# Shaping a nanobody against a Chamaesiphon CVNH domain protein

A phenylalanine closes the chain of the target, a CVNH domain protein from Chamaesiphon. It lies in a patch of strands, flanked by loops bearing prolines and lysines. The binder is a nanobody with recognition loops CDR1, CDR2 and CDR3, numbered sequentially rather than by an antibody scheme. All structures and binding effects here are computed, not measured.

Target sequence: MKFNWLVIGILTIALGTVDRPSLAIDNDLNGDGFRLPSGNIACYLSNNKDLRCDIRSGLNPKPKSPCELDWTGISLDRHKPAQPSCAGDTIFGSYPVLNYGSTWKRAGLKCTARTTGLTCINPRQHGFFLNRTRWQVF

Starting nanobody, the initial lead: QVQLVESGGGLVQPRGSLRLSCAASGFTFSEYFMSWYRQAPGKEREMVSTIGFGGDPINYSDSVKGRFTISRDNAKNTVYLHMNSLKPEDTAVYYCNALYGDGFPWGQGTQVTVSS

A model of the two together, with the target as the first chain:
Amino acid sequence: MKFNWLVIGILTIALGTVDRPSLAIDNDLNGDGFRLPSGNIACYLSNNKDLRCDIRSGLNPKPKSPCELDWTGISLDRHKPAQPSCAGDTIFGSYPVLNYGSTWKRAGLKCTARTTGLTCINPRQHGFFLNRTRWQVF
Amino acid sequence: QVQLVESGGGLVQPRGSLRLSCAASGFTFSEYFMSWYRQAPGKEREMVSTIGFGGDPINYSDSVKGRFTISRDNAKNTVYLHMNSLKPEDTAVYYCNALYGDGFPWGQGTQVTVSS
Repeated sequence: MKFNWLVIGILTIALGTVDRPSLAIDNDLNGDGFRLPSGNIACYLSNNKDLRCDIRSGLNPKPKSPCELDWTGISLDRHKPAQPSCAGDTIFGSYPVLNYGSTWKRAGLKCTARTTGLTCINPRQHGFFLNRTRWQVF
Repeated sequence: QVQLVESGGGLVQPRGSLRLSCAASGFTFSEYFMSWYRQAPGKEREMVSTIGFGGDPINYSDSVKGRFTISRDNAKNTVYLHMNSLKPEDTAVYYCNALYGDGFPWGQGTQVTVSS
């Protein structure tokens, strides 16, 4: 009985678990959109140049400028400094997850997800950092 | 209250070097990206370089890439800009900031003048 149990049980379990690496291992995403693992932040690239990142928890602190709609997040194109987005719609949807430690790259834009937040940079080295409690443009 | 105090500017010959410092207080420095900016007379303030929490990521504007080095010391709440191969077009008042939300108050800056 020892030989039969060893062959069947171990082989099935080992193949199922060992052959499937974690989704998070150093993958670069290069589609048009992504979301962070908690679902609080999602980004979408339109027209192969304009990145918009929305945050469900809102911009903290709220920008001082007036916004008749909502401060949805931060936008970045390939050339200009990042700016807060005032919009009445959302870009949240079904996007691949950008896991922590991973990078999304497209159209010269680069975004890196970390547990501390999202950082995105354009070819002119302008960019932003975004999380629940702060945002910074640079 | 947030304070940002820039220092280390001066008059320097072309191809010379300077090291700027920015002493920060009134916020948890180690949790913020820090940036250097500069403003020449009659021009808008422009980004020079940015450094993340633990020393990465680091970014430079094209005009200074390869000549300037940004660094930080979180134990001293200080960000630095090491400027090499200085050119007359680097003449400006240099400022540091974290640009949190609509931005922190700007300091007085430090004047860098590269003789022609």

## Candidate 1

L99I, Y100V and D102L alter CDR3. Binder Leu99 touches target Val137, Tyr100 rests against target Pro61 and Arg134, and Asp102 meets target Pro63 and Lys64, hydrogen bonding to the lysine's backbone. Is this variant worth pursuing?

Prediction: No, it binds worse. No reliable pose emerges, and the loss cannot be assigned to one substitution.

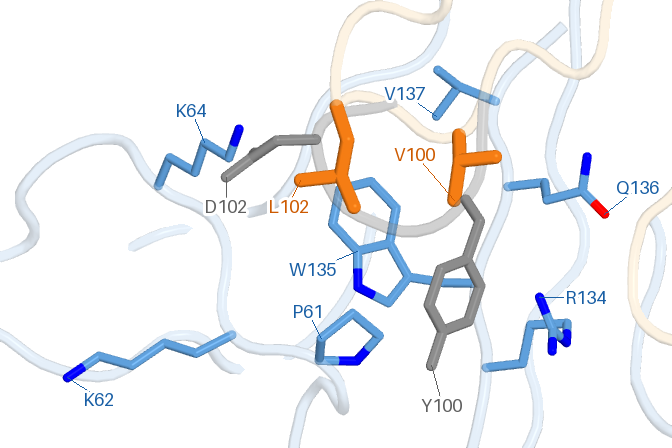
Y100V and D102L near target Pro61, Lys64 and Arg134, with old side chains gray, new ones orange and target residues blue. Here and below, any dashes link polar atoms that lie close in one sampled model; some don't hold up in repeat predictions, and the text doesn't count them.

## Candidate 2

Y32F removes a hydroxyl from CDR1 Tyr32, which lies against target Arg134 and Gln136. D102W replaces the aspartate bonded to target Lys64. Would the binder hold on more firmly?

Prediction: No, less firmly. Its placement is uncertain. Tryptophan's bulk may be responsible, but neither change is tested alone.

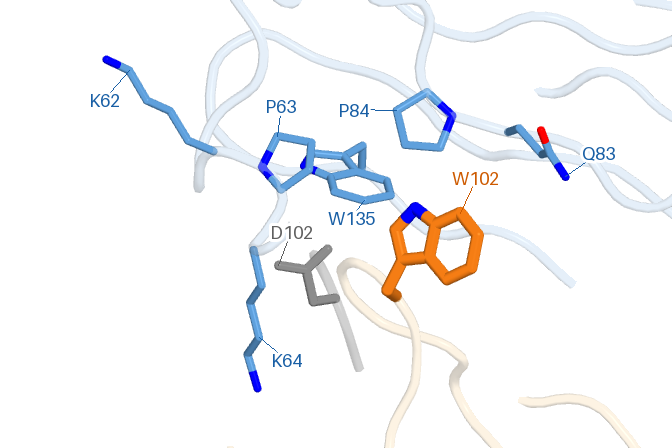
D102W near target Pro63, Lys64 and Trp135.

## Candidate 3

P57A replaces a CDR2 proline that only grazes target Thr119. Would the complex be more or less stable?

Prediction: Less stable, with no dependable pose. So faint a contact explains little; alanine may loosen the loop while adding no useful surface.

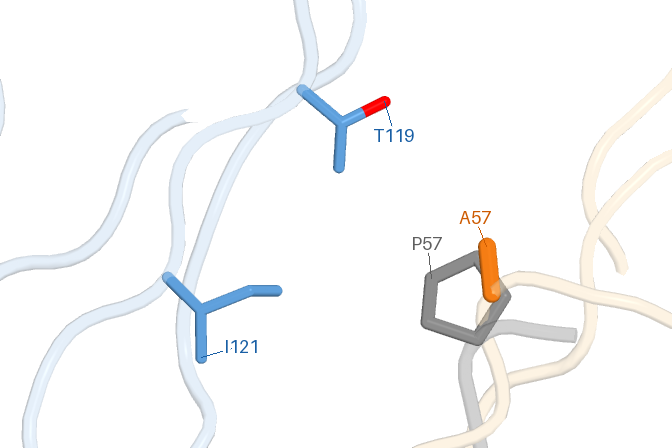
P57A near target Thr119 and Ile121.

## Candidate 4

Y32D puts an acid where the binder's ring meets target Arg134 and Gln136. F53Y adds a hydroxyl to the CDR2 ring touching target Phe129. Does the pair gain affinity?

Prediction: No, affinity falls sharply. The docking is unresolved. Both substitutions make a contact surface more polar, and either could be costly.

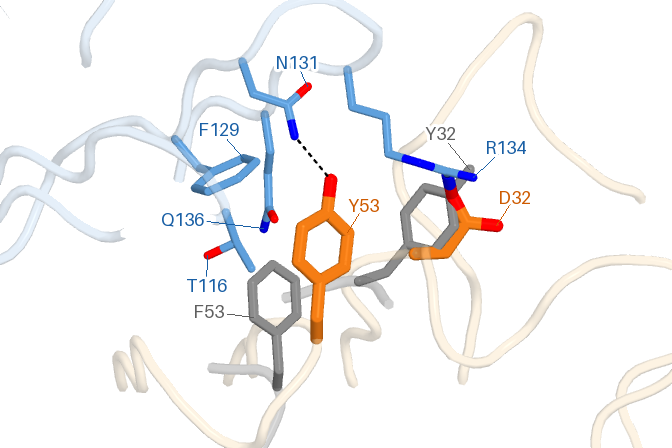
F53Y and Y32D near target Phe129, Arg134 and Gln136.

## Candidate 5

D102K reverses the charge of the binder residue bonded to the backbone of target Lys64. How does it alter recognition?

Prediction: Recognition worsens greatly, and no trustworthy pose remains. Lysine probably forfeits the hydrogen bond and is repelled by target Lys62 and Lys64.

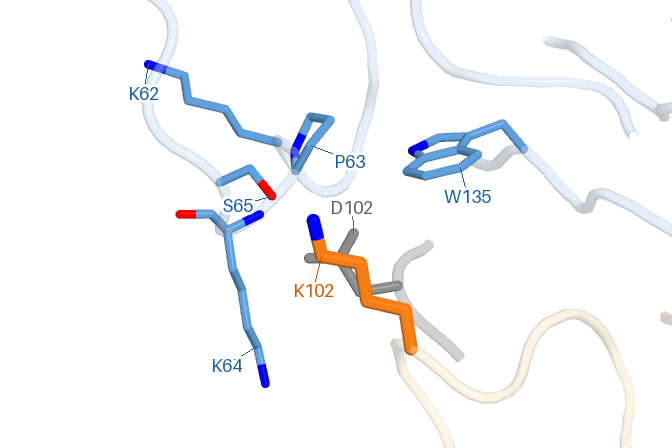
D102K, laid onto the earlier design's pose, near target Lys62, Pro63 and Lys64.

## Candidate 6

T50Y, F53K and D102E replace the binder residues touching target Phe138, Phe129 and Lys64, respectively. Is this combination worth pursuing?

Prediction: No, it binds far worse, without a settled pose. Crowding at Phe138, a charge beside Phe129 and an overlong acid are all possible causes.

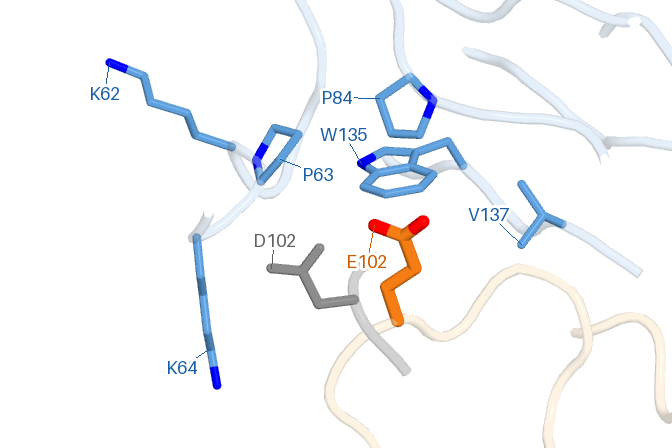
D102E, laid onto the earlier design's pose, near target Lys62, Pro63 and Lys64.

## Candidate 7

T50S removes a methyl group beside target Phe138. Y100M trades the ring against target Pro61 and Arg134 for a flexible chain. Would the grip be firmer?

Prediction: No, much weaker. The binder cannot be placed reliably. Both changes plausibly give up close packing, though their shares are unknown.

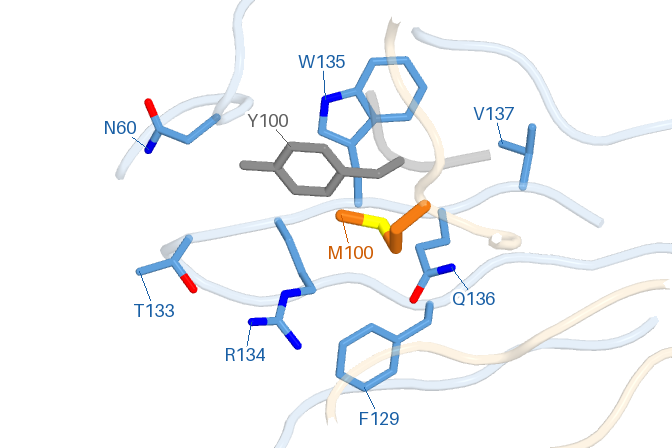
Y100M, laid onto the earlier design's pose, near target Thr133, Arg134 and Trp135.

## Candidate 8

G52S, P57F and L99M arrive together. Binder Gly52 has no lasting contact, Pro57 grazes target Thr119, and Leu99 touches target Val137. Would the complex be more or less stable?

Prediction: Much more stable. This becomes the current lead, with all three substitutions carried forward. Binder Phe57 spreads across target Thr119, Ile121 and Phe138, and binder Asn59 gains a hydrogen bond to the backbone of target Gln125. Ser52 makes no steady contact, while Met99 only brushes target Trp135, Gln136 and Val137. Covering a largely nonpolar patch with a ring is the likeliest benefit, although P57F is not isolated.

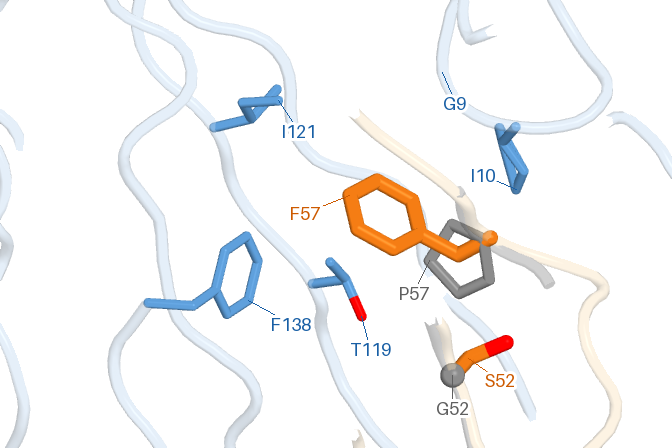
P57F and G52S near target Thr119, Ile121 and Phe138, with the old binder laid onto the new pose.

## Candidate 9

F57I replaces the ring over target Thr119, Ile121 and Phe138. M99P changes the residue brushing target Trp135 through Val137, and D102L removes the acid bonded to target Lys64. Does this set gain affinity?

Prediction: No, affinity drops steeply. With no credible pose, the contacts cannot show which change matters most.

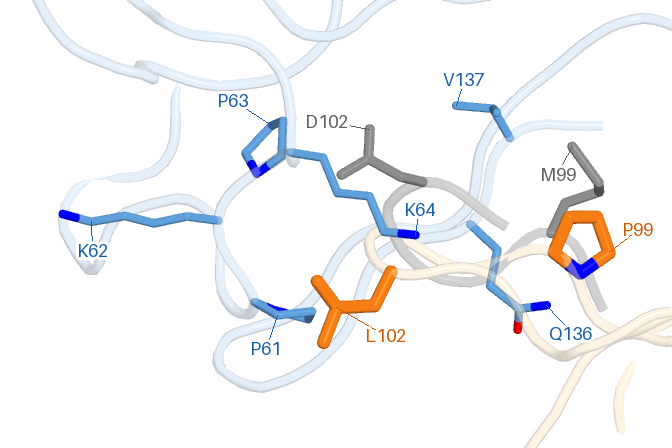
D102L and M99P near target Lys64, Gln136 and Val137.

## Candidate 10

F57I and M99P now appear without D102L, again replacing the ring over target Ile121 and Phe138 and the methionine beside target Val137. How does recognition change?

Prediction: It worsens greatly, although a pose survives. Binder Ile57 only skims target Thr119, apparently lacking the ring's reach. Pro99 keeps light contacts, but neighbouring Ala98 loses its backbone hydrogen bond to target Gln136, perhaps because proline constrains the loop.

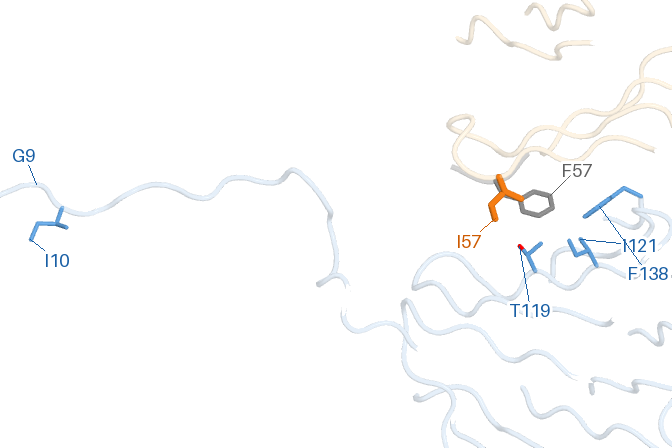
F57I near target Thr119, Ile121 and Phe138.

## Candidate 11

S35A and T50L both face target Phe138, which binder Ser35 grazes and Thr50 presses against. Is this pair worth pursuing?

Prediction: No, it binds far worse. Ala35 loses contact, Leu50 keeps it, and the pose shifts. Binder Met47 reaches target Phe138, Ser61 meets target Gln125, and Asn59 bonds to Gln125 but no longer to its backbone. Meanwhile, binder Phe57 leaves Phe138 and Tyr32 leaves target Arg134. The larger leucine may push the partners out of register.

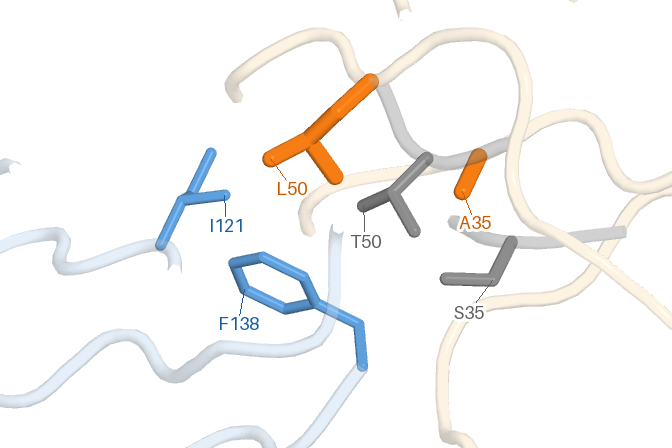
T50L and S35A near target Ile121 and Phe138.

## Candidate 12

G54D and G55D put acids in place of CDR2 glycines that have no steady target contact. Would the binder hold on more firmly?

Prediction: Yes, more firmly, and both substitutions join the current lead. Neither aspartate makes a lasting contact, so direct interactions do not explain the gain. They may steady the loop or complement the site's positive charge from a distance.

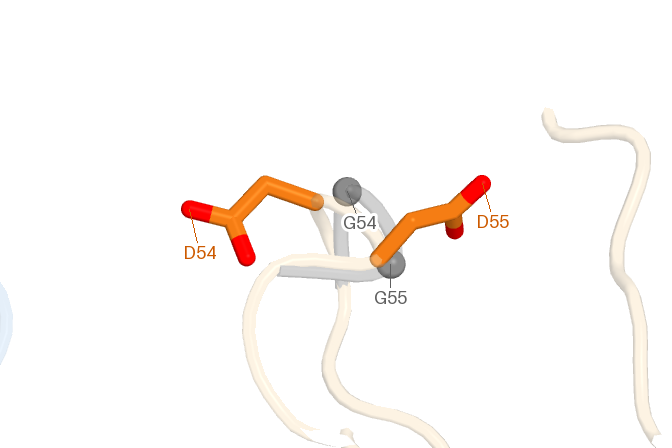
G55D and G54D, with no target residue close enough to be drawn.

## Candidate 13

Y32L replaces the CDR1 ring lying against target Arg134 and Gln136. Would the complex be more or less stable?

Prediction: More stable, and Leu32 enters the current lead. It touches the same target residues, so aromaticity appears unnecessary here. A compact nonpolar side chain may fit better against their carbon stems.

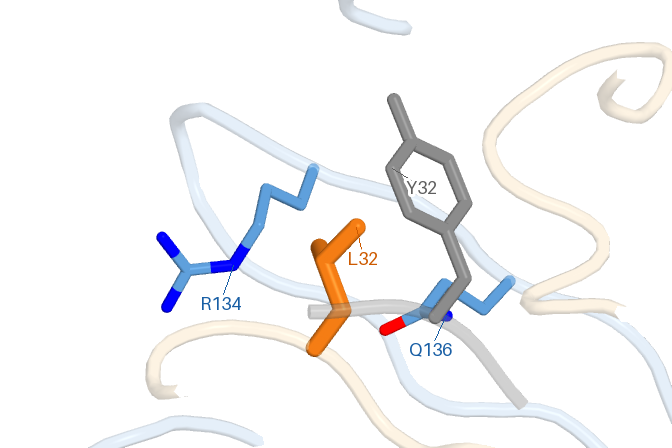
Y32L beside target Arg134 and Gln136.

## Candidate 14

S35D adds charge where the binder grazes target Phe138. F57Y adds a hydroxyl to the ring over target Thr119, Ile121 and Phe138, and D102N neutralises the acid bonded to target Lys64. Do they gain affinity?

Prediction: No, affinity declines severely, and the pose becomes uncertain. Polar groups beside Phe138 or lost attraction to Lys64 could each contribute.

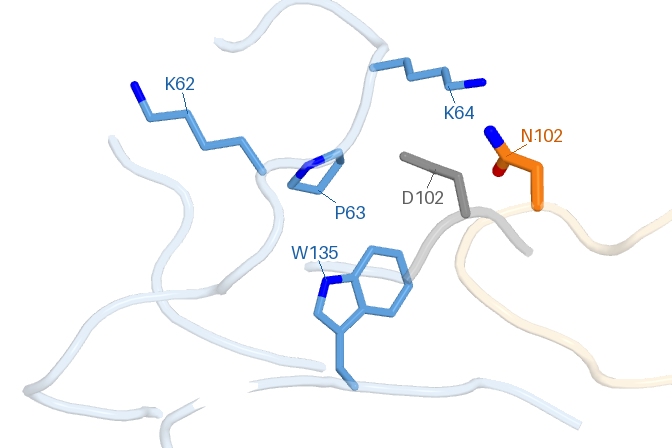
D102N near target Lys62, Pro63 and Lys64.

## Candidate 15

D55G removes an acid with no steady contact, F57P removes the ring over target Thr119, Ile121 and Phe138, and M99P replaces the methionine beside target Val137. How does recognition change?

Prediction: It worsens greatly. Binder Pro57 holds no contact, although Ile58 now reaches target Phe138 and Asn59 rests against target Gln125. Pro99 still brushes the target, but binder Ala98 again loses its bond to target Gln136. The missing ring and bond probably outweigh the new contacts.

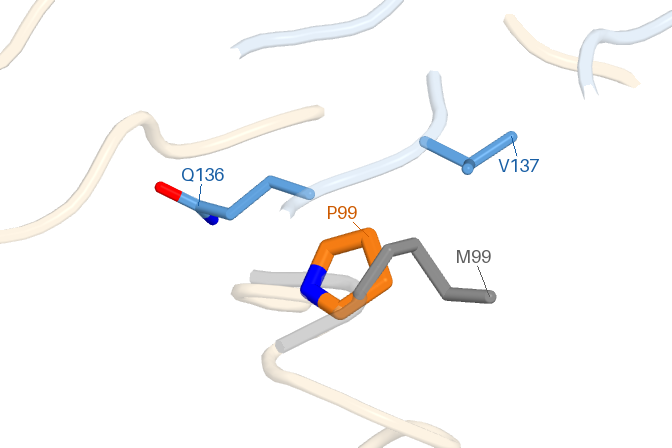
M99P beside target Gln136 and Val137.

## What this target wants

Candidate 13 is the overall best, carrying Y32L, G52S, G54D, G55D, P57F and L99M. It is predicted to bind far better than the start, with a confidently modelled interface.

Final sequence: QVQLVESGGGLVQPRGSLRLSCAASGFTFSELFMSWYRQAPGKEREMVSTISFDDDFINYSDSVKGRFTISRDNAKNTVYLHMNSLKPEDTAVYYCNAMYGDGFPWGQGTQVTVSS

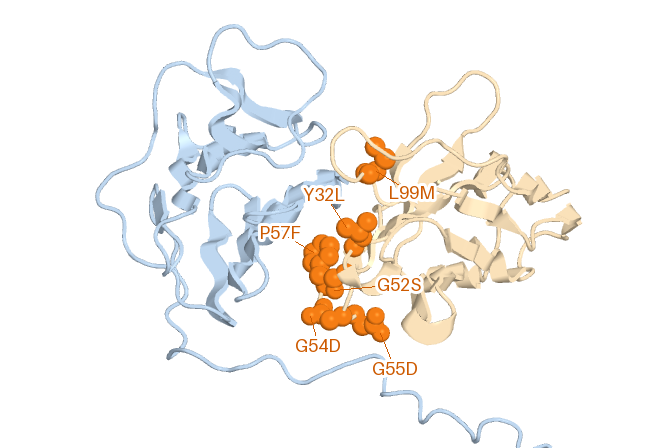
The final complex, with the target pale blue, the binder pale orange and side chains that differ from the start as orange spheres.

The predictions favor aromatic cover for target Thr119, Ile121, Phe129 and Phe138, shared among binder Phe33, Phe53 and Phe57, with a small Thr50 beside Phe138. They favor leucine at binder position 32 and retain Tyr100 against target Pro61 and Arg134.

Acids appear to suit the basic rim. Binder Glu31 and Asp56 form salt bridges with target Arg134 and Arg114, respectively, and binder Asp102 bonds to the backbone of target Lys64. Aspartates at binder positions 54 and 55 help as a pair.

The predictions also favor preserving the backbone hydrogen bonds from binder Phe33 and Ala98 to target Gln136, and from binder Gly101 to target Trp135. They argue against replacing Asp102, especially with lysine. Losing the ring at binder position 57, putting proline at 99 and adding bulk at 50 also look unwise, although that evidence comes from combined substitutions.